The binder covers a patch of 50S ribosomal protein L15 from Betaproteobacteria: a helical stretch rich in leucine and alanine, flanked by loops that carry both nonpolar and charged side chains. The binder is a nanobody of 119 residues. All structures and binding outcomes here are computed predictions, and none has been measured in an experiment.

Target sequence: MTRERNFEVRLTELERLPIDEIDLLALQAAGVVPGAALAAKVILSGAITRKVTLRGVGATKGARAAIEAAGGSVTE

Starting binder sequence: QVQLQESGGGLVQSGGSLRLSCAASRNIIRDLAVGWYRQAPGNQRELVASIAVDGETAYVDSVKGRFTISRDIAENTVYLQMNSLNPEDTAVYYCKGVYIEGDRSYHYWGKGTQVTVSS

Predicted structure:
């Protein structure tokens, strides 16, 4: 397994998290990405229906639109 | 309530070293994911190094090999050893901790410590 430093996160994975304020350290602490992760980017895979705030975590165009449609925000 | 306090900043000549400390007000370091961030004037705050709850570390390329993040659970403190400093490392350095308990995340920032590297 190649050790990756940049990780993709699916909308389905965000939907399942019980936390609303999400940055890289929060993703590591929740076990969504490994401790070696240096960056994360949310991709349009699955759906999100709850409000989340992304800070310092990227999103593809479609994922950003879905997050915002659910009332959330993305601040890179 | 958890508070993080940075110390160890200062003025140092190029090529020098500093060790930053981030002390927590409660015995919680074992359970925190901790990152060191820096912010130079006019720039966004950026992650430079992190240590996960399980102890795994990560470094951005610009500091890899020069900076070492570590923790001492008994002293409830996270450290950033900064070697081979150069003027581009000049910034305010912040520690950040994240603790997850049940369905809540808790985010803690220190107040920052200035590091100035002169040529």
């Amino acid at each position: 397994m190649t050790r990756e430093r940049n990780f993709e996160v699916r909308l389905t994975e965000l939907e399942r998290l019980p936390i609303d304020e999400i940055d890289l350290l929060a993703l590591q602490a929740a076990g969504v990405v490994p401790g070696a992760a240096l960056a994360a980017k949310v991709i349009l895979s699955g759906a999100i229906t709850r409000k989340v705030t992304l800070r310092g975590v990227g999103a593809t165009k479609g994922a950003r639109a879905a997050i915002e449609a659910a009332g959330g925000s993305v601040t890179e | 309530q958890v508070q993080l306090q940075e110390s160890g900043g200062g003025l140092v000549q190029s090529g020098g070293s500093l060790r930053l400390s981030c002390a927590a007000s409660r015995n919680i370091i074992r359970d925190l994911a901790v990152g060191w961030y820096r912010q130079a004037p006019g720039n966004q705050r950026e992650l430079v190094a992190s240590i996960a709850v399980d102890g795994e570390t990560a470094y951005v390329d610009s500091v890899k090999g020069r900076f070492t993040i570590s923790r001492d659970i008994a002293e409830n403190t996270v450290y950033l050893q900064m070697n081979s400093l150069n003027p581009e490392d000049t910034a305010v350095y912040y520690c950040k901790g994240v603790y997850i308990e049940g369905d809540r995340s808790y985010h803690y920032w220190g107040k920052g410590t200035q590091v100035t590297v002169s040529s």

Residues are numbered sequentially along each chain, without an antibody numbering scheme. At the start, binder A33, Y37, V98 and I100 cover target helix residues L25, A26, A29 and A30. The binder's CDR2 loop lies against target G35, A36 and L38, and its CDR3 loop reaches target P18, I19 and E21. Salt bridges join binder K96 to target D23 and binder D61 to target R5. Each trial changes the best design so far and is compared with it.

## Trial 1: E56V

Q: Should I expect E56V, in CDR2, to boost binding?

A: No, expect about the same binding, so the starting design stays. Binder E56 rests against target G35 and A36 and hydrogen-bonds to the G35 backbone. Valine touches both residues but gives up the bond, which suggests that this bond contributes little.

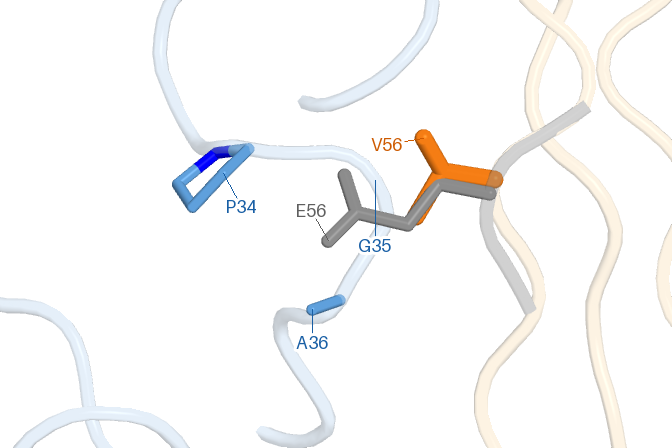
E56V beside target P34, G35 and A36, with the old side chain in gray, the new one in orange and the target's residues in blue. Only one of the repeated predictions is pictured each time, with dashes for its possible hydrogen bonds; the text goes by what most predictions agree on, which may be fewer bonds.

## Trial 2: V34S, E56R and I100N

Q: Would you keep or drop the variant with V34S in CDR1, E56R in CDR2 and I100N in CDR3?

A: Drop it; predicted binding suffers badly. Beforehand, binder V34 grazes target L25, binder E56 meets target G35 and A36, and binder I100 covers target A29 and A30. The variant cannot be placed reliably on the target, so its contacts are unknown. A polar asparagine may suit the two alanines poorly, but this trial cannot separate the three changes.

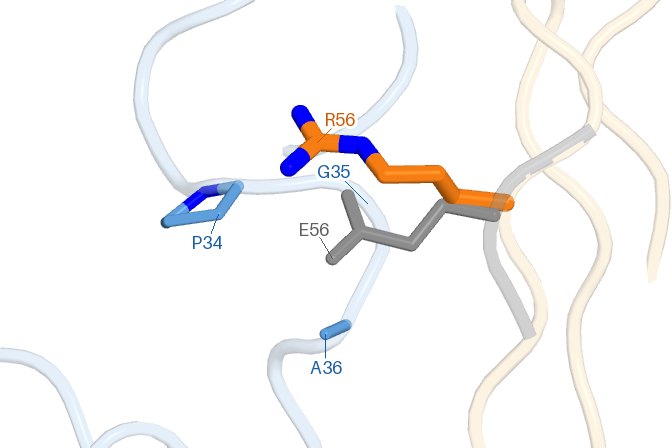
E56R, one of the three changes, with target P34, G35 and A36.

## Trial 3: E56R

Q: Does binding rise after E56R alone?

A: No, it is predicted to fall, and the change is dropped. Glutamate's contacts with target G35 and A36 give way to an uncertain placement of the binder. Since valine is tolerated here, arginine's length or positive charge is a likelier cause than loss of the acid. The decline is smaller than in trial 2, suggesting that V34S, I100N or both add harm there.

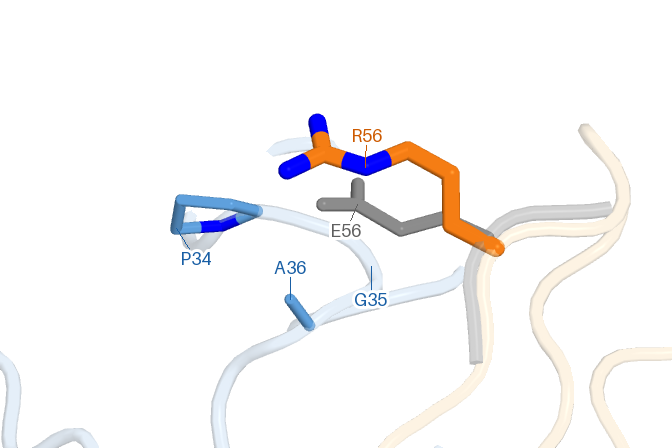
E56R on its own, near target P34, G35 and A36.

## Trial 4: E56H, K96Y and I100L

Q: Does E56H, together with K96Y and I100L in CDR3, reduce how well the binder holds onto the target?

A: No, the predicted hold is about the same, and the starting design stays. Histidine at binder 56 loses steady contact with the target. At binder 96, tyrosine trades the salt bridge to target D23 for a hydrogen bond and lies against target D23 and L25. Leucine at binder 100 still covers target A29 and A30 and also reaches I19. The changes may each be mild, or gains and losses may cancel.

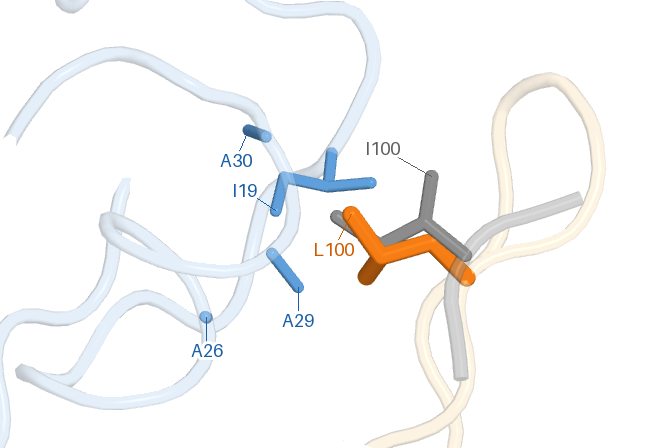
I100L among target I19, A26, A29 and A30.

## Trial 5: A58F

Q: Should I expect A58F, in CDR2, to boost binding?

A: No, expect a steep decline, so alanine stays. The methyl group of binder A58 sits against target A36 and L38. With phenylalanine, no dependable arrangement of the complex emerges. The ring may be hard to fit into CDR2 as the loop currently stands, though there are no new contacts to confirm that.

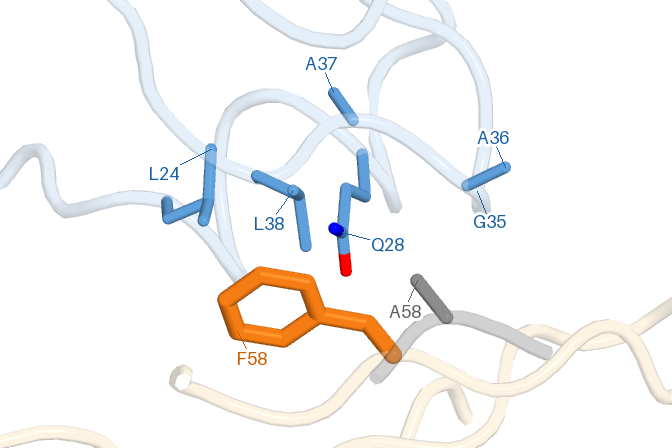
A58F with target L24, Q28 and G35 through L38.

## Trial 6: S105G

Q: Would you keep the S105G variant, changed in CDR3, or drop it?

A: Keep it; predicted binding improves, making this the best design so far. Binder S105 leans on target I19, whereas glycine forms a hydrogen bond from backbone to backbone with target P18. The rest of the loop adjusts: binder V98, I100 and H107 gain contact with target A29, P18 and I19, respectively, while binder D103 leaves target P18. Glycine has no side chain and allows unusual backbone angles, which probably lets CDR3 settle closer.

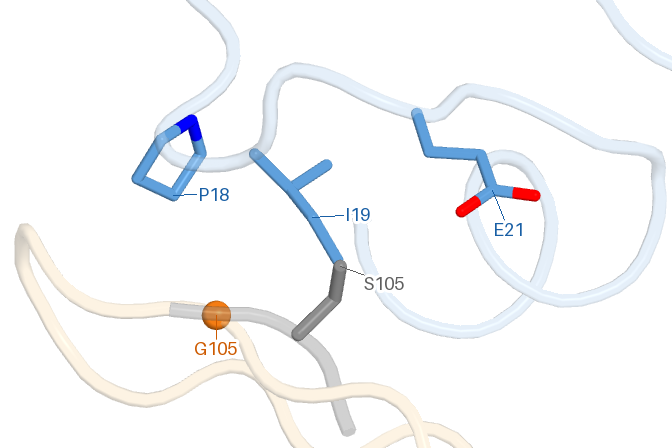
S105G next to target P18, I19 and E21.

## Trial 7: S50R

Q: Does binding rise after S50R, in CDR2?

A: No, computed binding falls, and serine stays. Binder S50 only brushes target L25, Q28 and G35. Arginine presses against target L25 and Q28 and hydrogen-bonds to Q28 and the backbone of G35 and A37. These added contacts do not explain the decline. One possibility is that partly burying a charge costs more than the bonds repay.

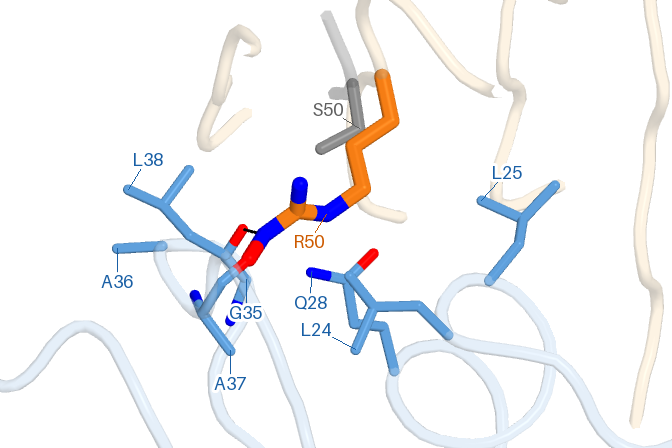
S50R with target L24, L25, Q28 and G35 through L38.

## Trial 8: A58Y

Q: Does A58Y loosen the binder's hold on the target?

A: Yes, the predicted hold is greatly reduced, and this variant is set aside. Binder A58 touches target A36. Tyrosine lies against target A37 and L38 instead, and binder S50 gains a hydrogen bond to target Q28. As with phenylalanine, a large ring seems to fit poorly among the present neighbors.

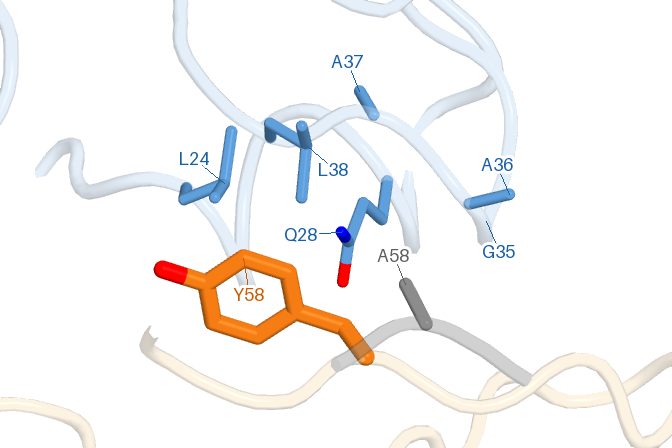
A58Y with target L24, Q28 and G35 through L38.

## Trial 9: E56Y, R104I and G105V

Q: Should I expect a boost from E56Y in CDR2 combined with R104I and G105V in CDR3?

A: No, expect a large decline; none of the three is kept. Before the changes, binder E56 touches target G35 and A36, binder R104 skims target P18, and binder G105 bonds to that proline's backbone. Afterward the binder's position is uncertain. A branched valine could disturb the close approach that glycine allows, but its effect is not isolated.

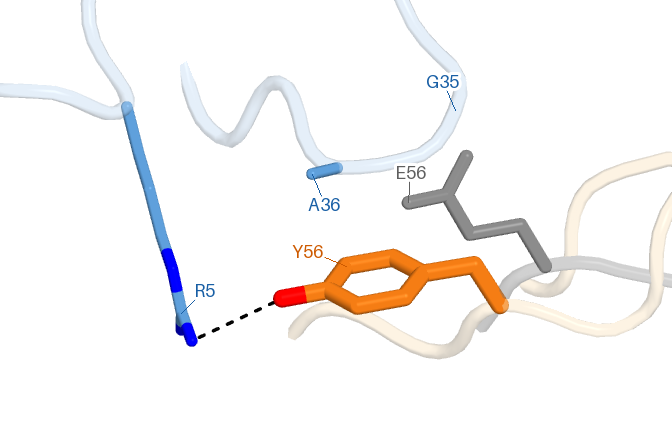
E56Y with target R5, G35 and A36.

## Trial 10: Y106P

Q: Would you keep or drop the variant with Y106P in CDR3?

A: Drop it; modelled binding suffers severely. Binder Y106 has only a glancing contact with target I19, and proline has no stable one. So small a loss hardly accounts for the result. Proline restricts the backbone and lacks an amide hydrogen, so it may distort the loop between binder G105 and H107, both of which bond to the target.

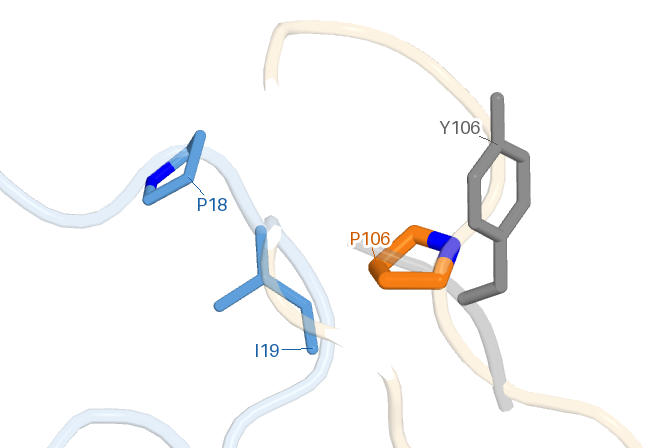
Y106P near target P18 and I19.

## Trial 11: H107N

Q: Does binding rise after H107N, in CDR3?

A: Yes, it is predicted to rise, and H107N joins S105G in the best design so far. Binder H107 touches target I19 and E21 and hydrogen-bonds to the E21 backbone. Asparagine keeps that bond and the I19 contact but no longer rests against E21. Elsewhere, binder S50 gains a hydrogen bond to target Q28. An amide may fit this backbone site more easily than a ring does.

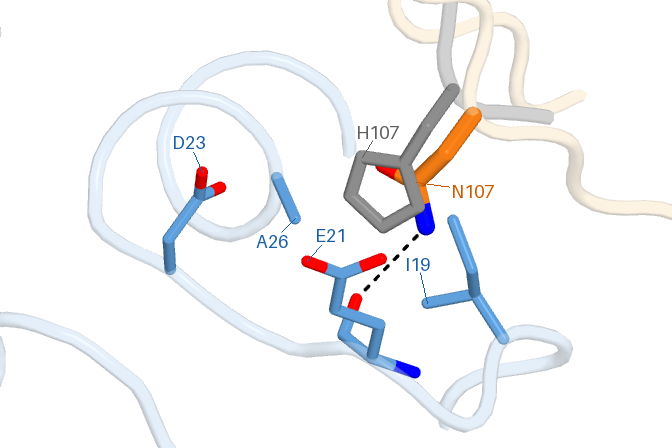
H107N with target I19, E21, D23 and A26.

## Trial 12: N107Q

Q: Does N107Q reduce how well the binder holds on?

A: No, the computed hold is essentially unaffected, and asparagine stays. Glutamine, one carbon longer, preserves the contact with target I19 and the bond to the target E21 backbone. The bond between binder G105 and target P18 disappears, which hints that glycine's value goes beyond that one bond.

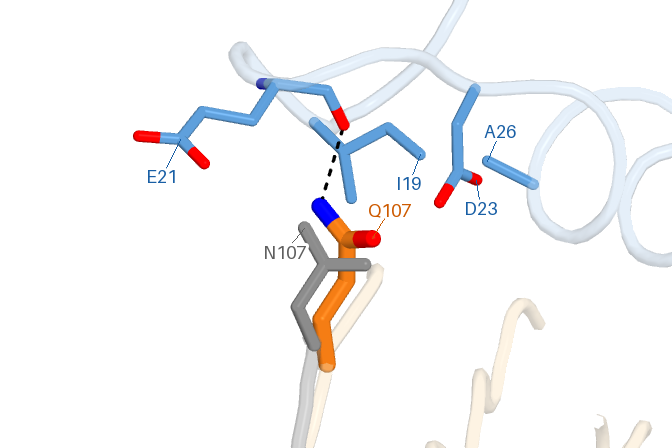
N107Q with target I19, E21, D23 and A26.

## Trial 13: G105K

Q: Should I expect G105K to boost binding?

A: No, expect a sharp decline, so glycine stays. Binder G105 bonds to the backbone of target P18, while the lysine variant finds no reliable placement. A long, charged side chain probably cannot be accommodated where the two backbones meet.

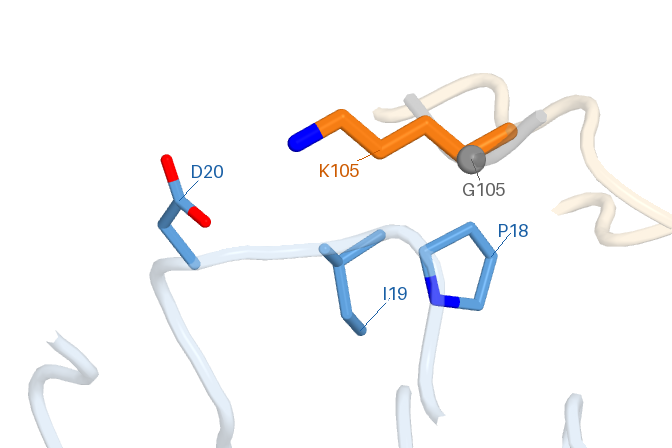
G105K beside target P18, I19 and D20.

## Trial 14: A33L, Y59S and N107K

Q: Would you keep or drop the variant with A33L in CDR1, Y59S in CDR2 and N107K in CDR3?

A: Drop it; binding is predicted to suffer greatly. Leucine at binder 33 keeps alanine's contacts with target L25 and A29 and adds Q28. Binder 59 hardly reaches target L38 before or after. Lysine at binder 107 forms a salt bridge with target E21, but loses the bond to its backbone and the contact with target I19. Binder S50, E56 and V98 also lose their respective links to target Q28, G35 and A26. The interface seems to shift as a whole, and no single change can be blamed.

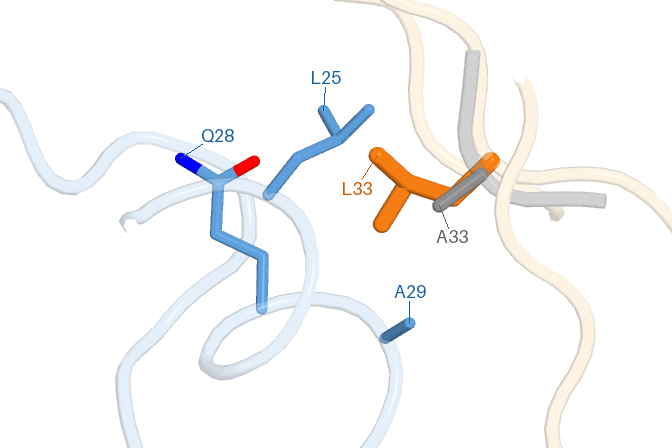
A33L against target L25, Q28 and A29.

## Trial 15: V34M

Q: Does binding rise after V34M, in CDR1?

A: No, predicted binding stays about flat, and the best design so far is unchanged. Valine and methionine both just graze target L25. This position usually points into a nanobody's core, which may be why exchanging two nonpolar residues matters little to the interface.

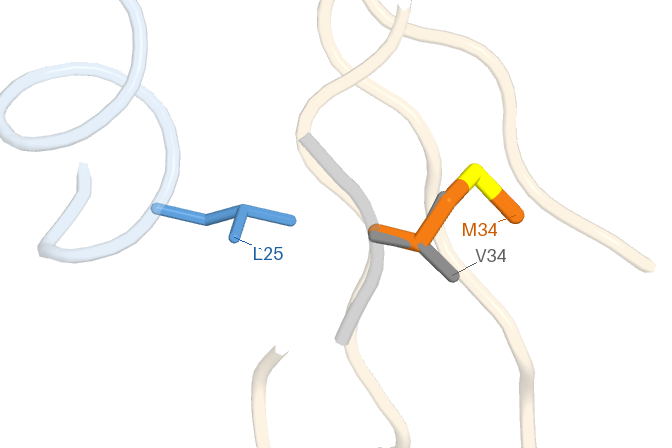
V34M near target L25.

## Trial 16: G105S

Q: Does G105S, which restores the starting residue, weaken the binder's hold?

A: Yes, the modelled hold is much weaker, and glycine stays. Serine still hydrogen-bonds to the backbone of target P18, and both it and binder I100 now touch target I19. However, binder N107 loses its contact with target I19 and its bond to the target E21 backbone. Even a small side chain at 105 appears to unsettle the neighboring part of the loop.

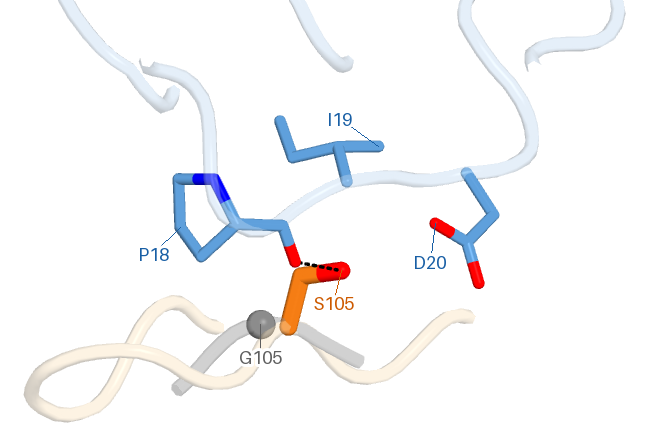
G105S beside target P18, I19 and D20.

## Trial 17: V34M, A52L and A58Y

Q: Should I expect a boost from V34M in CDR1 combined with A52L and A58Y in CDR2?

A: Yes, a boost is likely, and all three changes are carried forward. Binder 34 remains at the edge of target L25. Binder A52 scarcely meets target G35, whereas leucine rests against target Q28. Tyrosine at binder 58 keeps alanine's contact with target A36 and adds G35. Target L25 gains binder L47 as a partner and loses binder A33, and binder E56 leaves target G35.

In trial 8, A58Y alone lies on target A37 and L38 and does badly. Here it sits differently, perhaps because binder L52 reshapes its surroundings. A52L is never tried alone, and binder M34 and N107 also differ from that trial, so the credit goes to the combination.

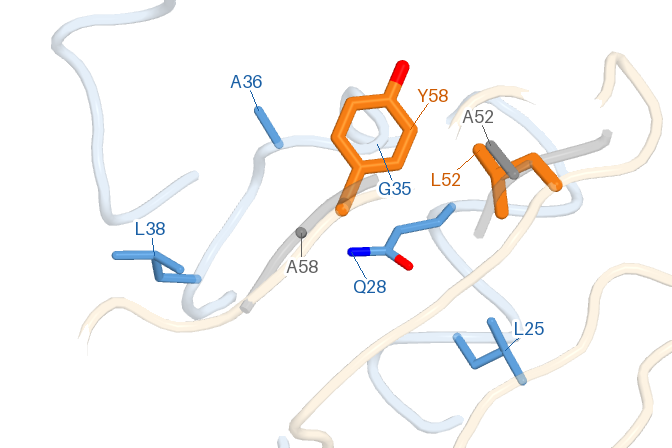
A58Y and A52L with target L25, Q28, G35, A36 and L38.

## What this target wants from a binder

The best design overall comes from trial 17. It carries V34M, A52L, A58Y, S105G and H107N, and is predicted to bind far better than the start, with a confidently modelled interface.

Final binder sequence: QVQLQESGGGLVQSGGSLRLSCAASRNIIRDLAMGWYRQAPGNQRELVASILVDGETYYVDSVKGRFTISRDIAENTVYLQMNSLNPEDTAVYYCKGVYIEGDRGYNYWGKGTQVTVSS

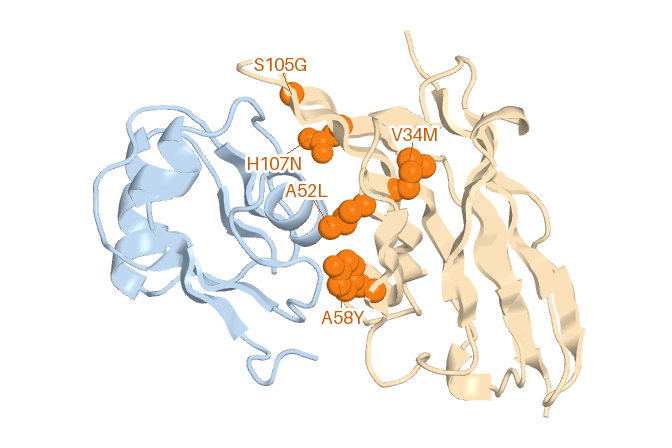
The final complex, with the target in pale blue, the binder in pale orange and the side chains that differ from the start as orange spheres.

The predictions favor a largely nonpolar cover for the target helix. Binder Y37, L47, K96 and V98 surround target L25, and binder A33, V98 and I100 cover target A29. Polar links surround this center: binder K96 and Y37 bond to target D23, binder D61 to target R5, binder W109 to target E21, and binder Q44 to the backbone of target E76. None of these binder positions is changed alone, so their individual worth is uncertain.

Along target P18 to E21, the predictions favor a close fit to the backbone, with glycine at binder 105 and a neutral amide, asparagine or glutamine, at 107. At target Q28, G35 and A36, they favor binder L52 and Y58 as introduced together with M34. Binder 34 accepts valine or methionine, and binder 56 accepts glutamate or valine.

They disfavor serine or lysine at binder 105, proline at 106, arginine at 50 or 56, and an aromatic ring added at 58 on its own. Extra contacts do not guarantee better predicted binding, and the value of a side chain can depend on the changes that accompany it.